The target was a DUF952-domain-containing protein from Dacrymycetaceae.

Target sequence: MAVPDEPLPVYLFKILSPSEFPSGIPSASSLSSIPTVPSTALDKSEGFIHMSRARQLALPLSRFFADVDEIVLVRVVWDKIKDKVRWDRIASGDEYPHLLRELRGEDCDDVKVVRREGKAWPEVIESQKGWVWS

Starting minibinder sequence: SIYSLPELKKDAEAYFEVVTFYAKKESPELGKEAESVMGSDLPVDEKLEKFVELVKKVPAVEWALEELKNLLEQVKEAKQ

Modelled complex:
């Protein structure tokens, strides 16, 4: 059980594509004024927001974003959402955080466009570790 | 719900990529071993068996050990 024996995070992350921001990707300074951060098709179909802690980012990127070069990472403040997060076990046995309400801009403190420029996602996320680590 | 073998293989391949990256950071020898297994024609359950042993030697991804074991078990069940 990952959550009971692992320190709780300072941040969680939402992985989005640029296309989910039709009016343009917000700056960090404008992020809090966005009432609702976009949800993915999977979020809508399952009824909750799929997120990742820092160590979990490389796997979903390698699994589901292998054919894209650019993503948007939204950095979410754990303390603001923790009462509505459910940790759900996936096939491998790991537990991923699912937010049981909409994600609001005020829950987030930063946003970053990440381009892999032909590199594998684990390498790209490792290069971001100063920003990703809580 | 029941996980299909194709989906389990895609999950396993994502783990192979992540573990291989950290194995290369741990040592050239472990990275070469990981790359050789990942790129081989071995069945996914045999690749998983080798990656289970490899991850024990790579502290940065030791957290993946039980997850790889669980995937291996599910792959074996799905092949029945």
């Amino acid at each position: 059980m990952a959550v009971p024996d692992e320190p709780l995070p300072v941040y969680l992350f939402k992985i989005l594509s640029p296309s989910e921001f039709p009016s343009g990707i917000p700056s960090a300074s404008s992020l809090s004024s966005i009432p609702t951060v976009p949800s993915t098709a999977l979020d809508k179909s399952e009824g909750f927001i799929h997120m990742s802690r820092a160590r979990q980012l490389a796997l979903p990127l390698s699994r589901f974003f292998a054919d894209v070069d650019e993503i948007v990472l939204v950095r979410v403040v754990w303390d603001k959402i923790k009462d509505k997060v459910r940790w759900d076990r996936i096939a491998s046995g790991d537990e991923y955080p699912h937010l049981l309400r909409e994600l609001r801009g005020e829950d987030c403190d930063d946003v970053k466009v990440v381009r892999r420029e032909g590199k594998a996602w684990p390498e790209v996320i490792e290069s971001q570790k100063g920003w990703v680590w809580s | 719900s029941i996980y299909s073998l194709p989906e389990l293989k895609k999950d396993a391949e994502a783990y192979f990529e992540v573990v291989t990256f950290y194995a290369k950071k741990e040592s050239p020898e472990l990275g070469k071993e990981a790359e050789s297994v990942m790129g081989s024609d071995l069945p996914v359950d045999e690749k998983l068996e080798k990656f289970v042993e490899l991850v024990k030697k790579v502290p940065a991804v030791e957290w993946a050990l039980e997850e790889l074991k669980n995937l291996l078990e599910q792959v074996k069940e799905a092949k029945q």

All structures, and the effect of each sequence change, were inferred by computation rather than measured.

The first step was Phe21His, in helix 1 of the binder, where phenylalanine lay against the target's helical residues Pro122, Glu123 and Glu126. For this substitution, predicted binding was higher, and the variant became the working design. Histidine still rested on Pro122 and Glu123. Elsewhere, binder Leu71 gained contact with target Ala91, and binder Glu17 lost a hydrogen bond to target Ser62. A smaller, polar ring probably suited the neighboring carboxylates better.

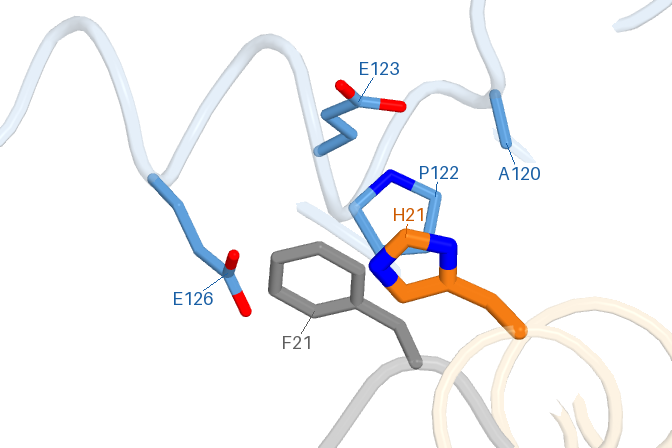
Phe21His, with the old side chain in gray, the new one in orange, and target Ala120, Pro122, Glu123 and Glu126 in blue. These views use one predicted model apiece and draw its polar contacts as dashes; the discussion ignores those that don't recur across predictions.

Glu17Val, one turn earlier in the helix, replaced a glutamate that now only grazed target Ser62. When modeled, it appeared to impair binding, and it was not kept. Valine reached target Pro122, but that nonpolar contact apparently did not make up for the glutamate in this setting.

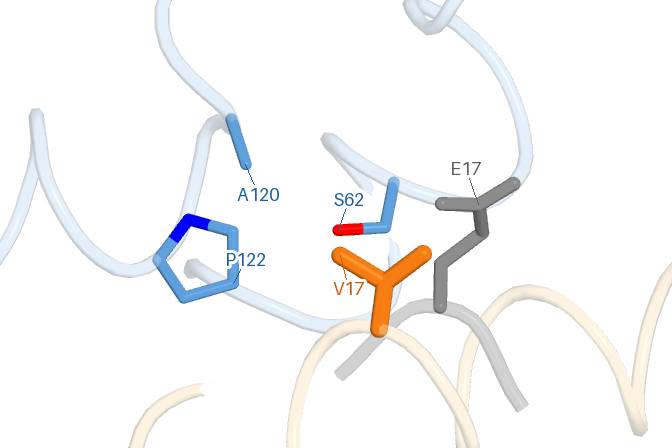
Glu17Val, with target Ser62, Ala120 and Pro122.

Tyr22Phe removed the hydroxyl from a helix 1 residue in marginal contact with target Pro122 and Glu126. The prediction was that it greatly weakened binding, so tyrosine stayed. Phenylalanine merely brushed Glu126. The tyrosine had hydrogen-bonded to that glutamate in the starting design, so a polar group may have mattered here, although such faint contacts hardly explained the size of the loss.

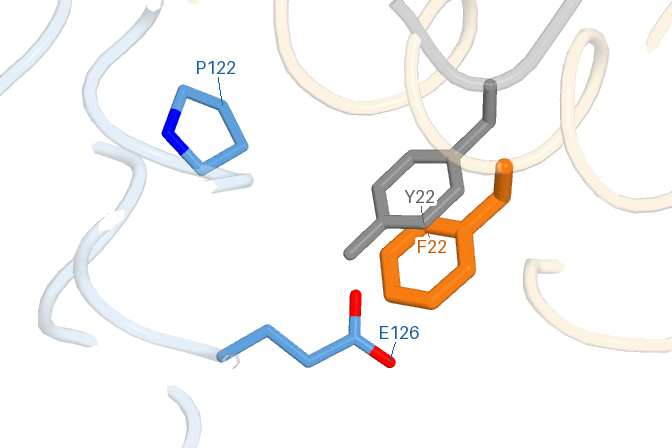
Tyr22Phe, with target Pro122 and Glu126.

Gln74Asn shortened an amide side chain in binder helix 4 that had scarcely reached Ala91, in a target loop. Following this substitution, the target was expected to be bound better than by the working design, and Asn74 was carried forward with His21. Asparagine formed a hydrogen bond to the Ala91 backbone. The shorter chain probably positioned its amide well, with less flexibility to lose on binding.

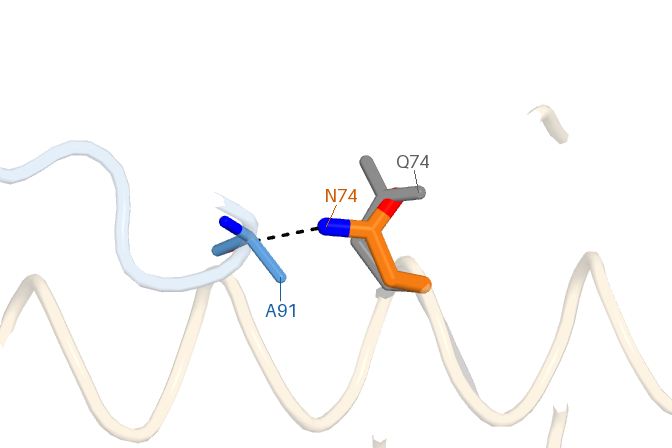
Gln74Asn, with target Ala91.

Asp11Glu lengthened a helix 1 residue that lay against target Arg63 and formed a salt bridge with it. The variant under evaluation was predicted to be a much looser binder than the working design and was discarded. Glutamate left Arg63 and only skimmed target Leu59, Ile90 and Ser92. Binder Glu7 and Lys10 also lost Arg63, and binder Ala14 lost target Ser62. With the charge unchanged, the likely cause was a misplaced carboxylate.

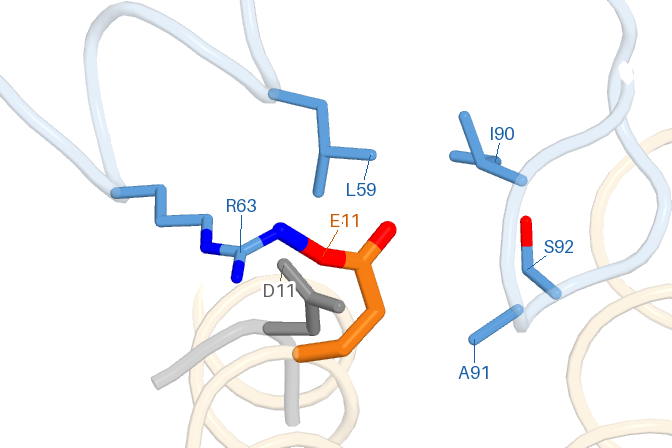
Asp11Glu, with target Leu59, Arg63, Ile90, Ala91 and Ser92.

Asp11Ala exchanged the same partner of target Arg63 for a small, neutral residue. For this substitution, computed binding was far lower, and aspartate was retained. The binder could not be placed reliably, so no new contacts could be read. Together, the two variants suggested that the arginine needed a negative charge at the particular reach of aspartate.

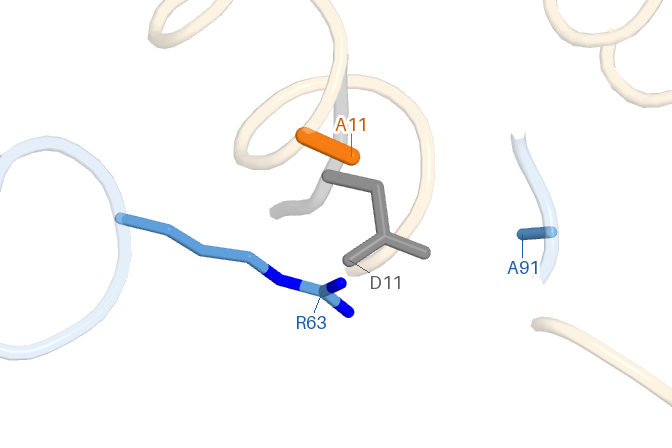
Asp11Ala, with target Arg63 and Ala91.

Tyr15Phe altered a helix 1 residue that rested on target Leu59 and Ser92 and hydrogen-bonded to the serine. As modeled, it appeared to leave binding about the same, and the working design kept tyrosine. Phenylalanine preserved the packing without the hydrogen bond, while binder Glu67 gained contact with target Asp94. The ring seemed to matter more than its hydroxyl.

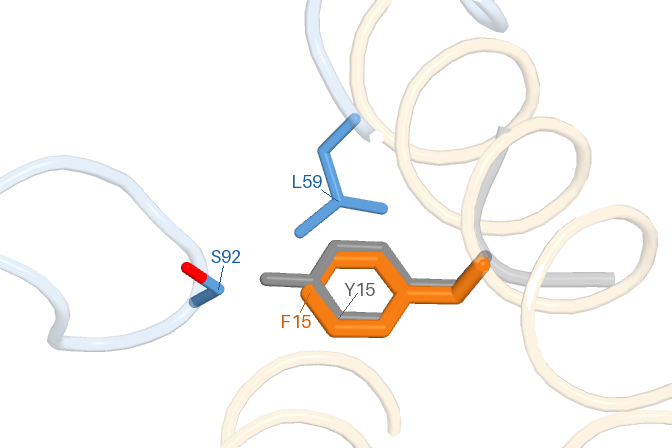
Tyr15Phe, with target Leu59 and Ser92.

Glu67Asn neutralized and shortened a helix 4 residue that touched target Ser92 and sat near the like charge of target Asp94. The expectation from the calculation was much weaker binding, and the substitution was dropped. Asparagine kept the Ser92 contact and added a hydrogen bond to its backbone, but binder Glu7 lost its salt bridge to target Arg63, and binder Trp63 left target Leu59. Those losses may have outweighed any relief of repulsion.

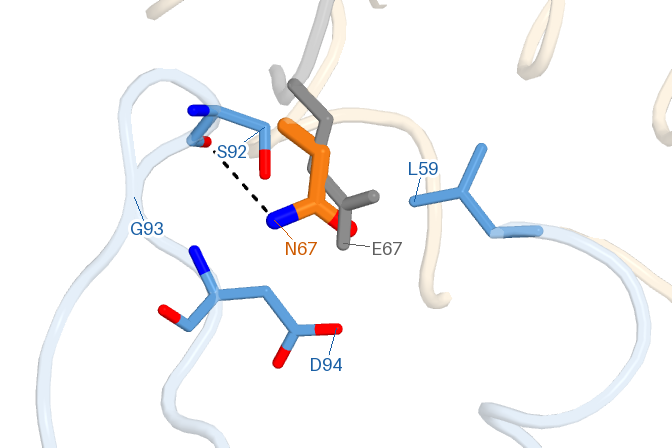
Glu67Asn, with target Leu59, Ser92, Gly93 and Asp94.

Leu71Phe put an aromatic ring in helix 4, where leucine met target Ala91 and Ser92. After this change, the target was predicted to be bound far less well than by the working design, which kept leucine. No dependable bound arrangement emerged. The larger, rigid ring may not have fitted against the target loop.

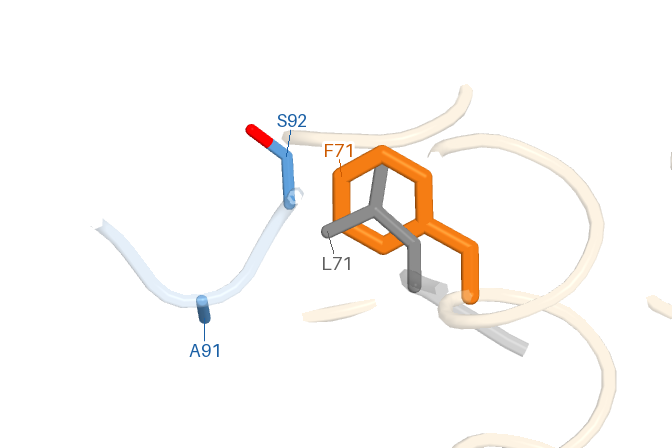
Leu71Phe, with target Ala91 and Ser92.

Lys10Arg exchanged one positive residue for another in helix 1, where lysine ran alongside target Arg63. On evaluation, the result was a far looser binder in the prediction, and it was set aside. Arginine found no lasting target contact. Binder Glu17 engaged target Ser62 and Pro122, but binder Glu7 lost its salt bridge, and binder Val18 and Trp63 parted from target Leu59. A second guanidinium group may have been hard to accommodate beside Arg63.

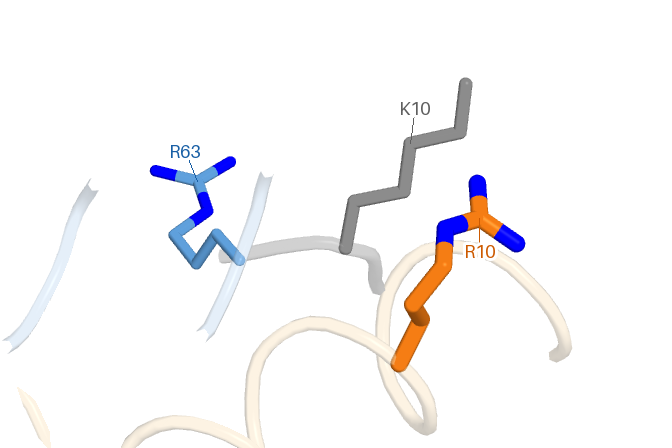
Lys10Arg, with target Arg63.

Leu8Lys introduced a charge at a helix 1 position that lightly touched target Ala91. For this variant, predicted binding was much lower, and leucine remained. Lysine had no stable target partner. Although binder Glu17 picked up target Ser62, Ala120 and Pro122, binder Tyr3 and Leu71 lost Ala91, and binder Tyr15 no longer lay against target Ser92. Leucine may have supported the residues facing that loop.

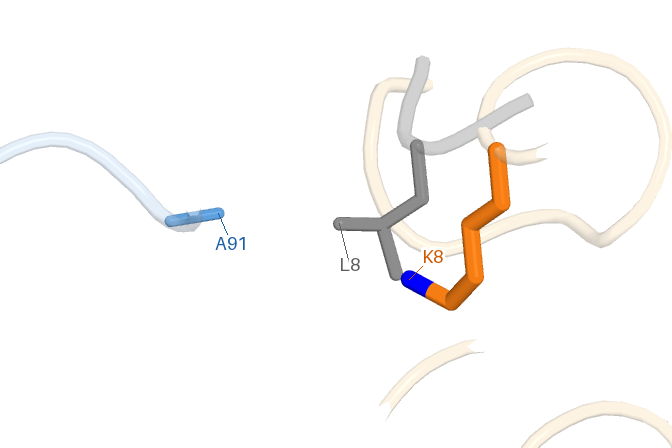
Leu8Lys, with target Ala91.

Glu17Val was then made in the working design containing Asn74, where the glutamate still only grazed target Ser62. Modeled in this setting, it appeared to enhance binding, and Val17 was adopted. Valine lay against both Ser62 and Pro122 of the target, and binder Glu67 gained contact with target Asp94. Spanning two target helices, where earlier it had reached only Pro122, plausibly explained the gain. The two backgrounds differed only at binder position 74, but the contacts did not show how that influenced valine.

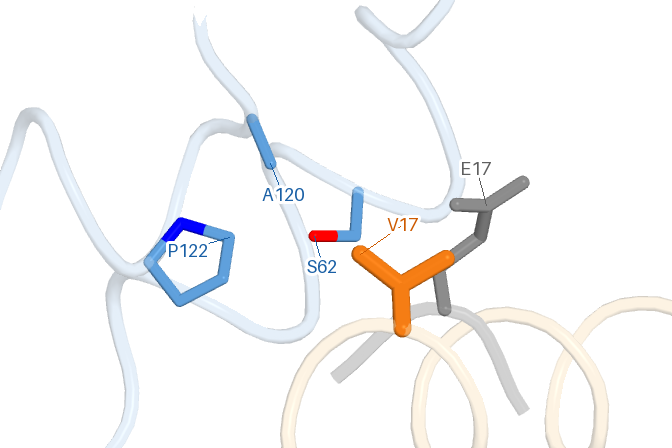
Glu17Val, with target Ser62, Ala120 and Pro122.

Asn74Asp placed a carboxylate where the helix 4 amide had hydrogen-bonded to the backbone of target Ala91. Following this substitution, the target was expected to be held far more weakly, so asparagine stayed. Aspartate made no persistent contact and the binder shifted, with its Tyr3 leaving target Ile90 and Ala91 and its Glu7 leaving target Arg63. The backbone probably required a hydrogen-bond donor, which a carboxylate cannot supply.

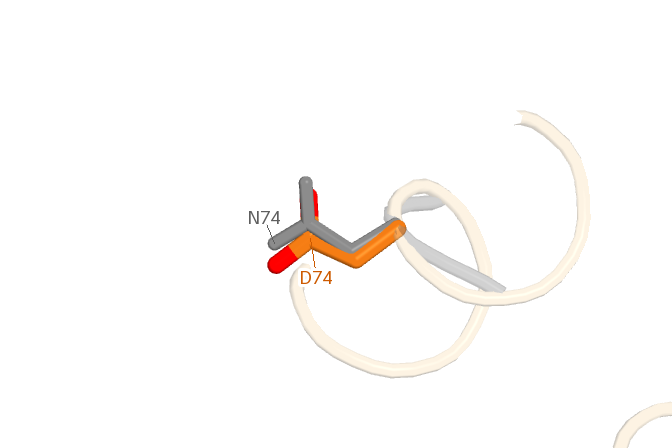
Asn74Asp, with the old binder laid onto the new pose and no target residue near enough to draw.

Leu8Phe enlarged the helix 1 leucine at the edge of target Ala91 while keeping it nonpolar. The calculation suggested that this greatly weakened binding, and it was not carried forward. The ring did not settle on the target, and binder Tyr3, Trp63 and Asn70 lost their packing against target Ile90, Leu59 and Ser92, respectively. Taken with the lysine result, this implied an indirect role that depended on leucine's shape as well as its hydrophobicity.

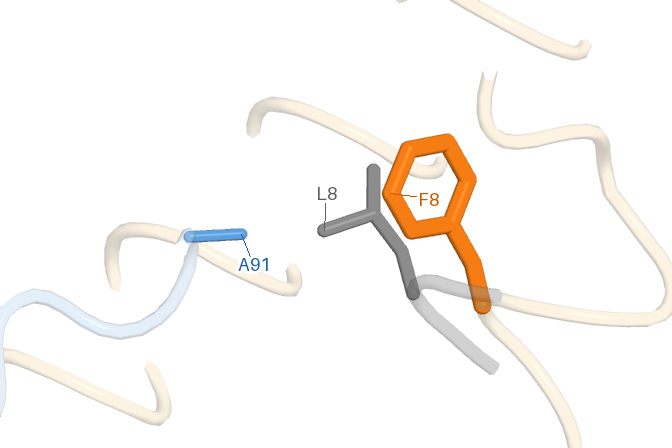
Leu8Phe, with target Ala91.

Ala14Ser added a hydroxyl to a helix 1 methyl group seated against target Ser62 and Arg63. With serine in place, the target was predicted to be bound much less well, and alanine was kept. Serine retained both contacts and also touched target Leu59, so the contacts did not explain the loss. One possibility was the cost of burying a hydroxyl without a hydrogen-bond partner.

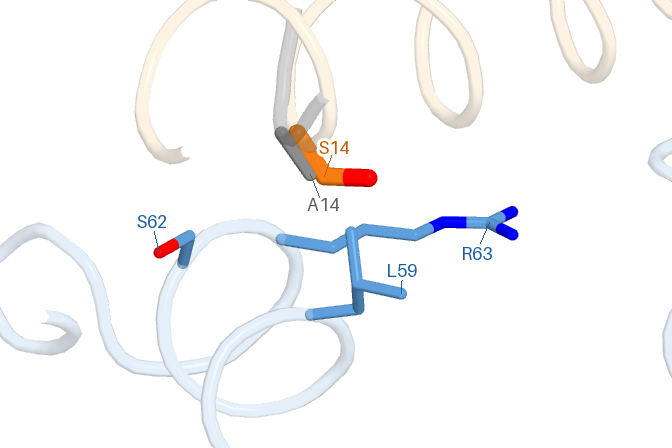
Ala14Ser, with target Leu59, Ser62 and Arg63.

Asn70Glu replaced a helix 4 amide that rested on target Ser92 and hydrogen-bonded to its backbone. The resulting binder was computed to be far looser than the working design and was rejected. Glutamate only brushed target Ala91. Binder Tyr3 and Tyr15 lost packing against target Ile90 and Ser92, respectively, and binder Glu7 lost its salt bridge. A longer, charged side chain with no donor was probably a poor match for the loop backbone.

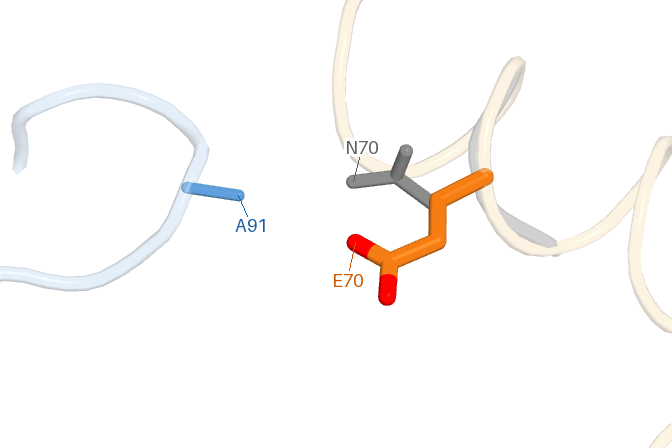
Asn70Glu, with target Ala91 and the old binder laid onto the new pose.

Tyr22Asn put a small amide in place of the helix 1 ring that just reached target Glu126. For this substitution, predicted binding was lower, and tyrosine stayed. Asparagine had no consistent contact with the target. The penalty was milder than that seen earlier for phenylalanine, which would fit a preference for a polar group, ideally one with tyrosine's reach.

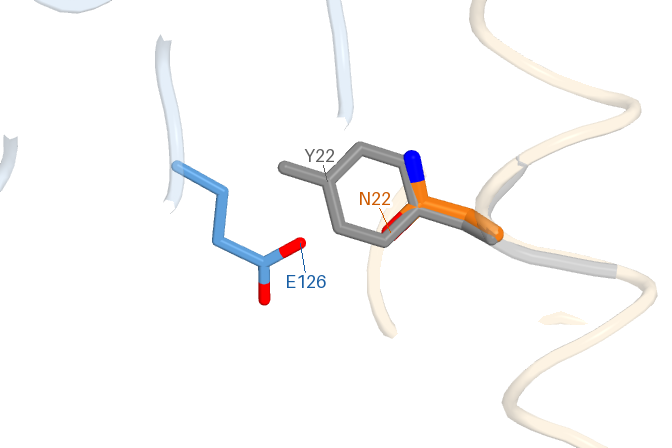
Tyr22Asn, with target Glu126.

Met38Lys changed a residue in binder helix 2 that had no sustained contact with the target. The prediction was that it greatly weakened binding, and methionine was retained. Lysine did not engage the target either, leaving the result unexplained by contacts. The new charge may have disturbed the binder's own helical packing.

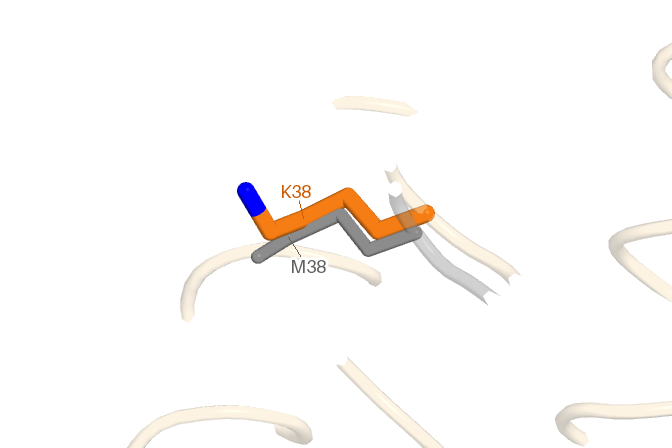
Met38Lys, with no target residue near enough to draw.

The best design overall combined Phe21His, Gln74Asn and Glu17Val. Its predicted binding was far better than that of the starting design, and its interface was modeled with confidence.

Final sequence: SIYSLPELKKDAEAYFVVVTHYAKKESPELGKEAESVMGSDLPVDEKLEKFVELVKKVPAVEWALEELKNLLENVKEAKQ

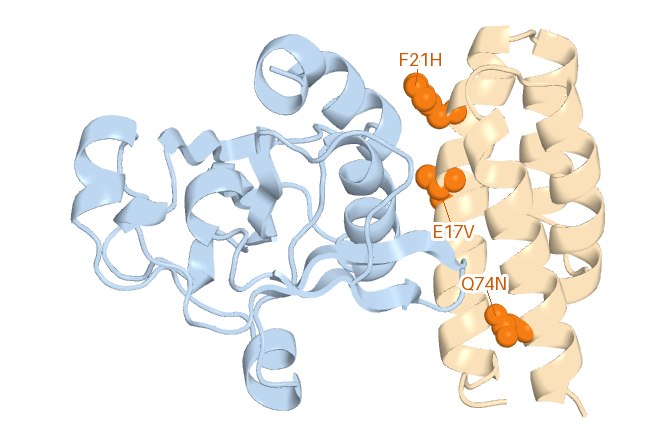
The whole final complex, with the target in pale blue, the binder in pale orange, and the side chains from Glu17Val, Phe21His and Gln74Asn as orange spheres.

The predictions favored a binder that matched three neighboring regions of this target. Around target Arg63, they favored salt bridges from binder Glu7 and the short Asp11, flanked by lysine at position 10 and a small, nonpolar alanine at 14.

Across the target's helical surface, they favored compact hydrophobic side chains: binder Val17 spanned target Ser62 and Pro122, and binder Val18 covered target Ala58, Leu59 and Pro122. The rings of binder Tyr15 and Trp63 also met Leu59, with phenylalanine serving about as well at 15. The acidic edge of this surface suited polar partners. In the final model, target Glu126 formed a hydrogen bond with binder His21 and a salt bridge with binder Lys25, and tyrosine remained the preferred residue at binder position 22.

At the target's Ala91 and Ser92 loop, the predictions favored short, neutral amides at binder positions 70 and 74 to hydrogen-bond with the backbone, supported by packing from binder Tyr3, Glu67 and Leu71. They argued against acids at 70 or 74, added bulk at 71, and replacing binder Leu8 or Met38 merely because they made little or no target contact. Near target Arg63, even conservative exchanges at binder positions 10, 11 and 14 were strongly disfavored.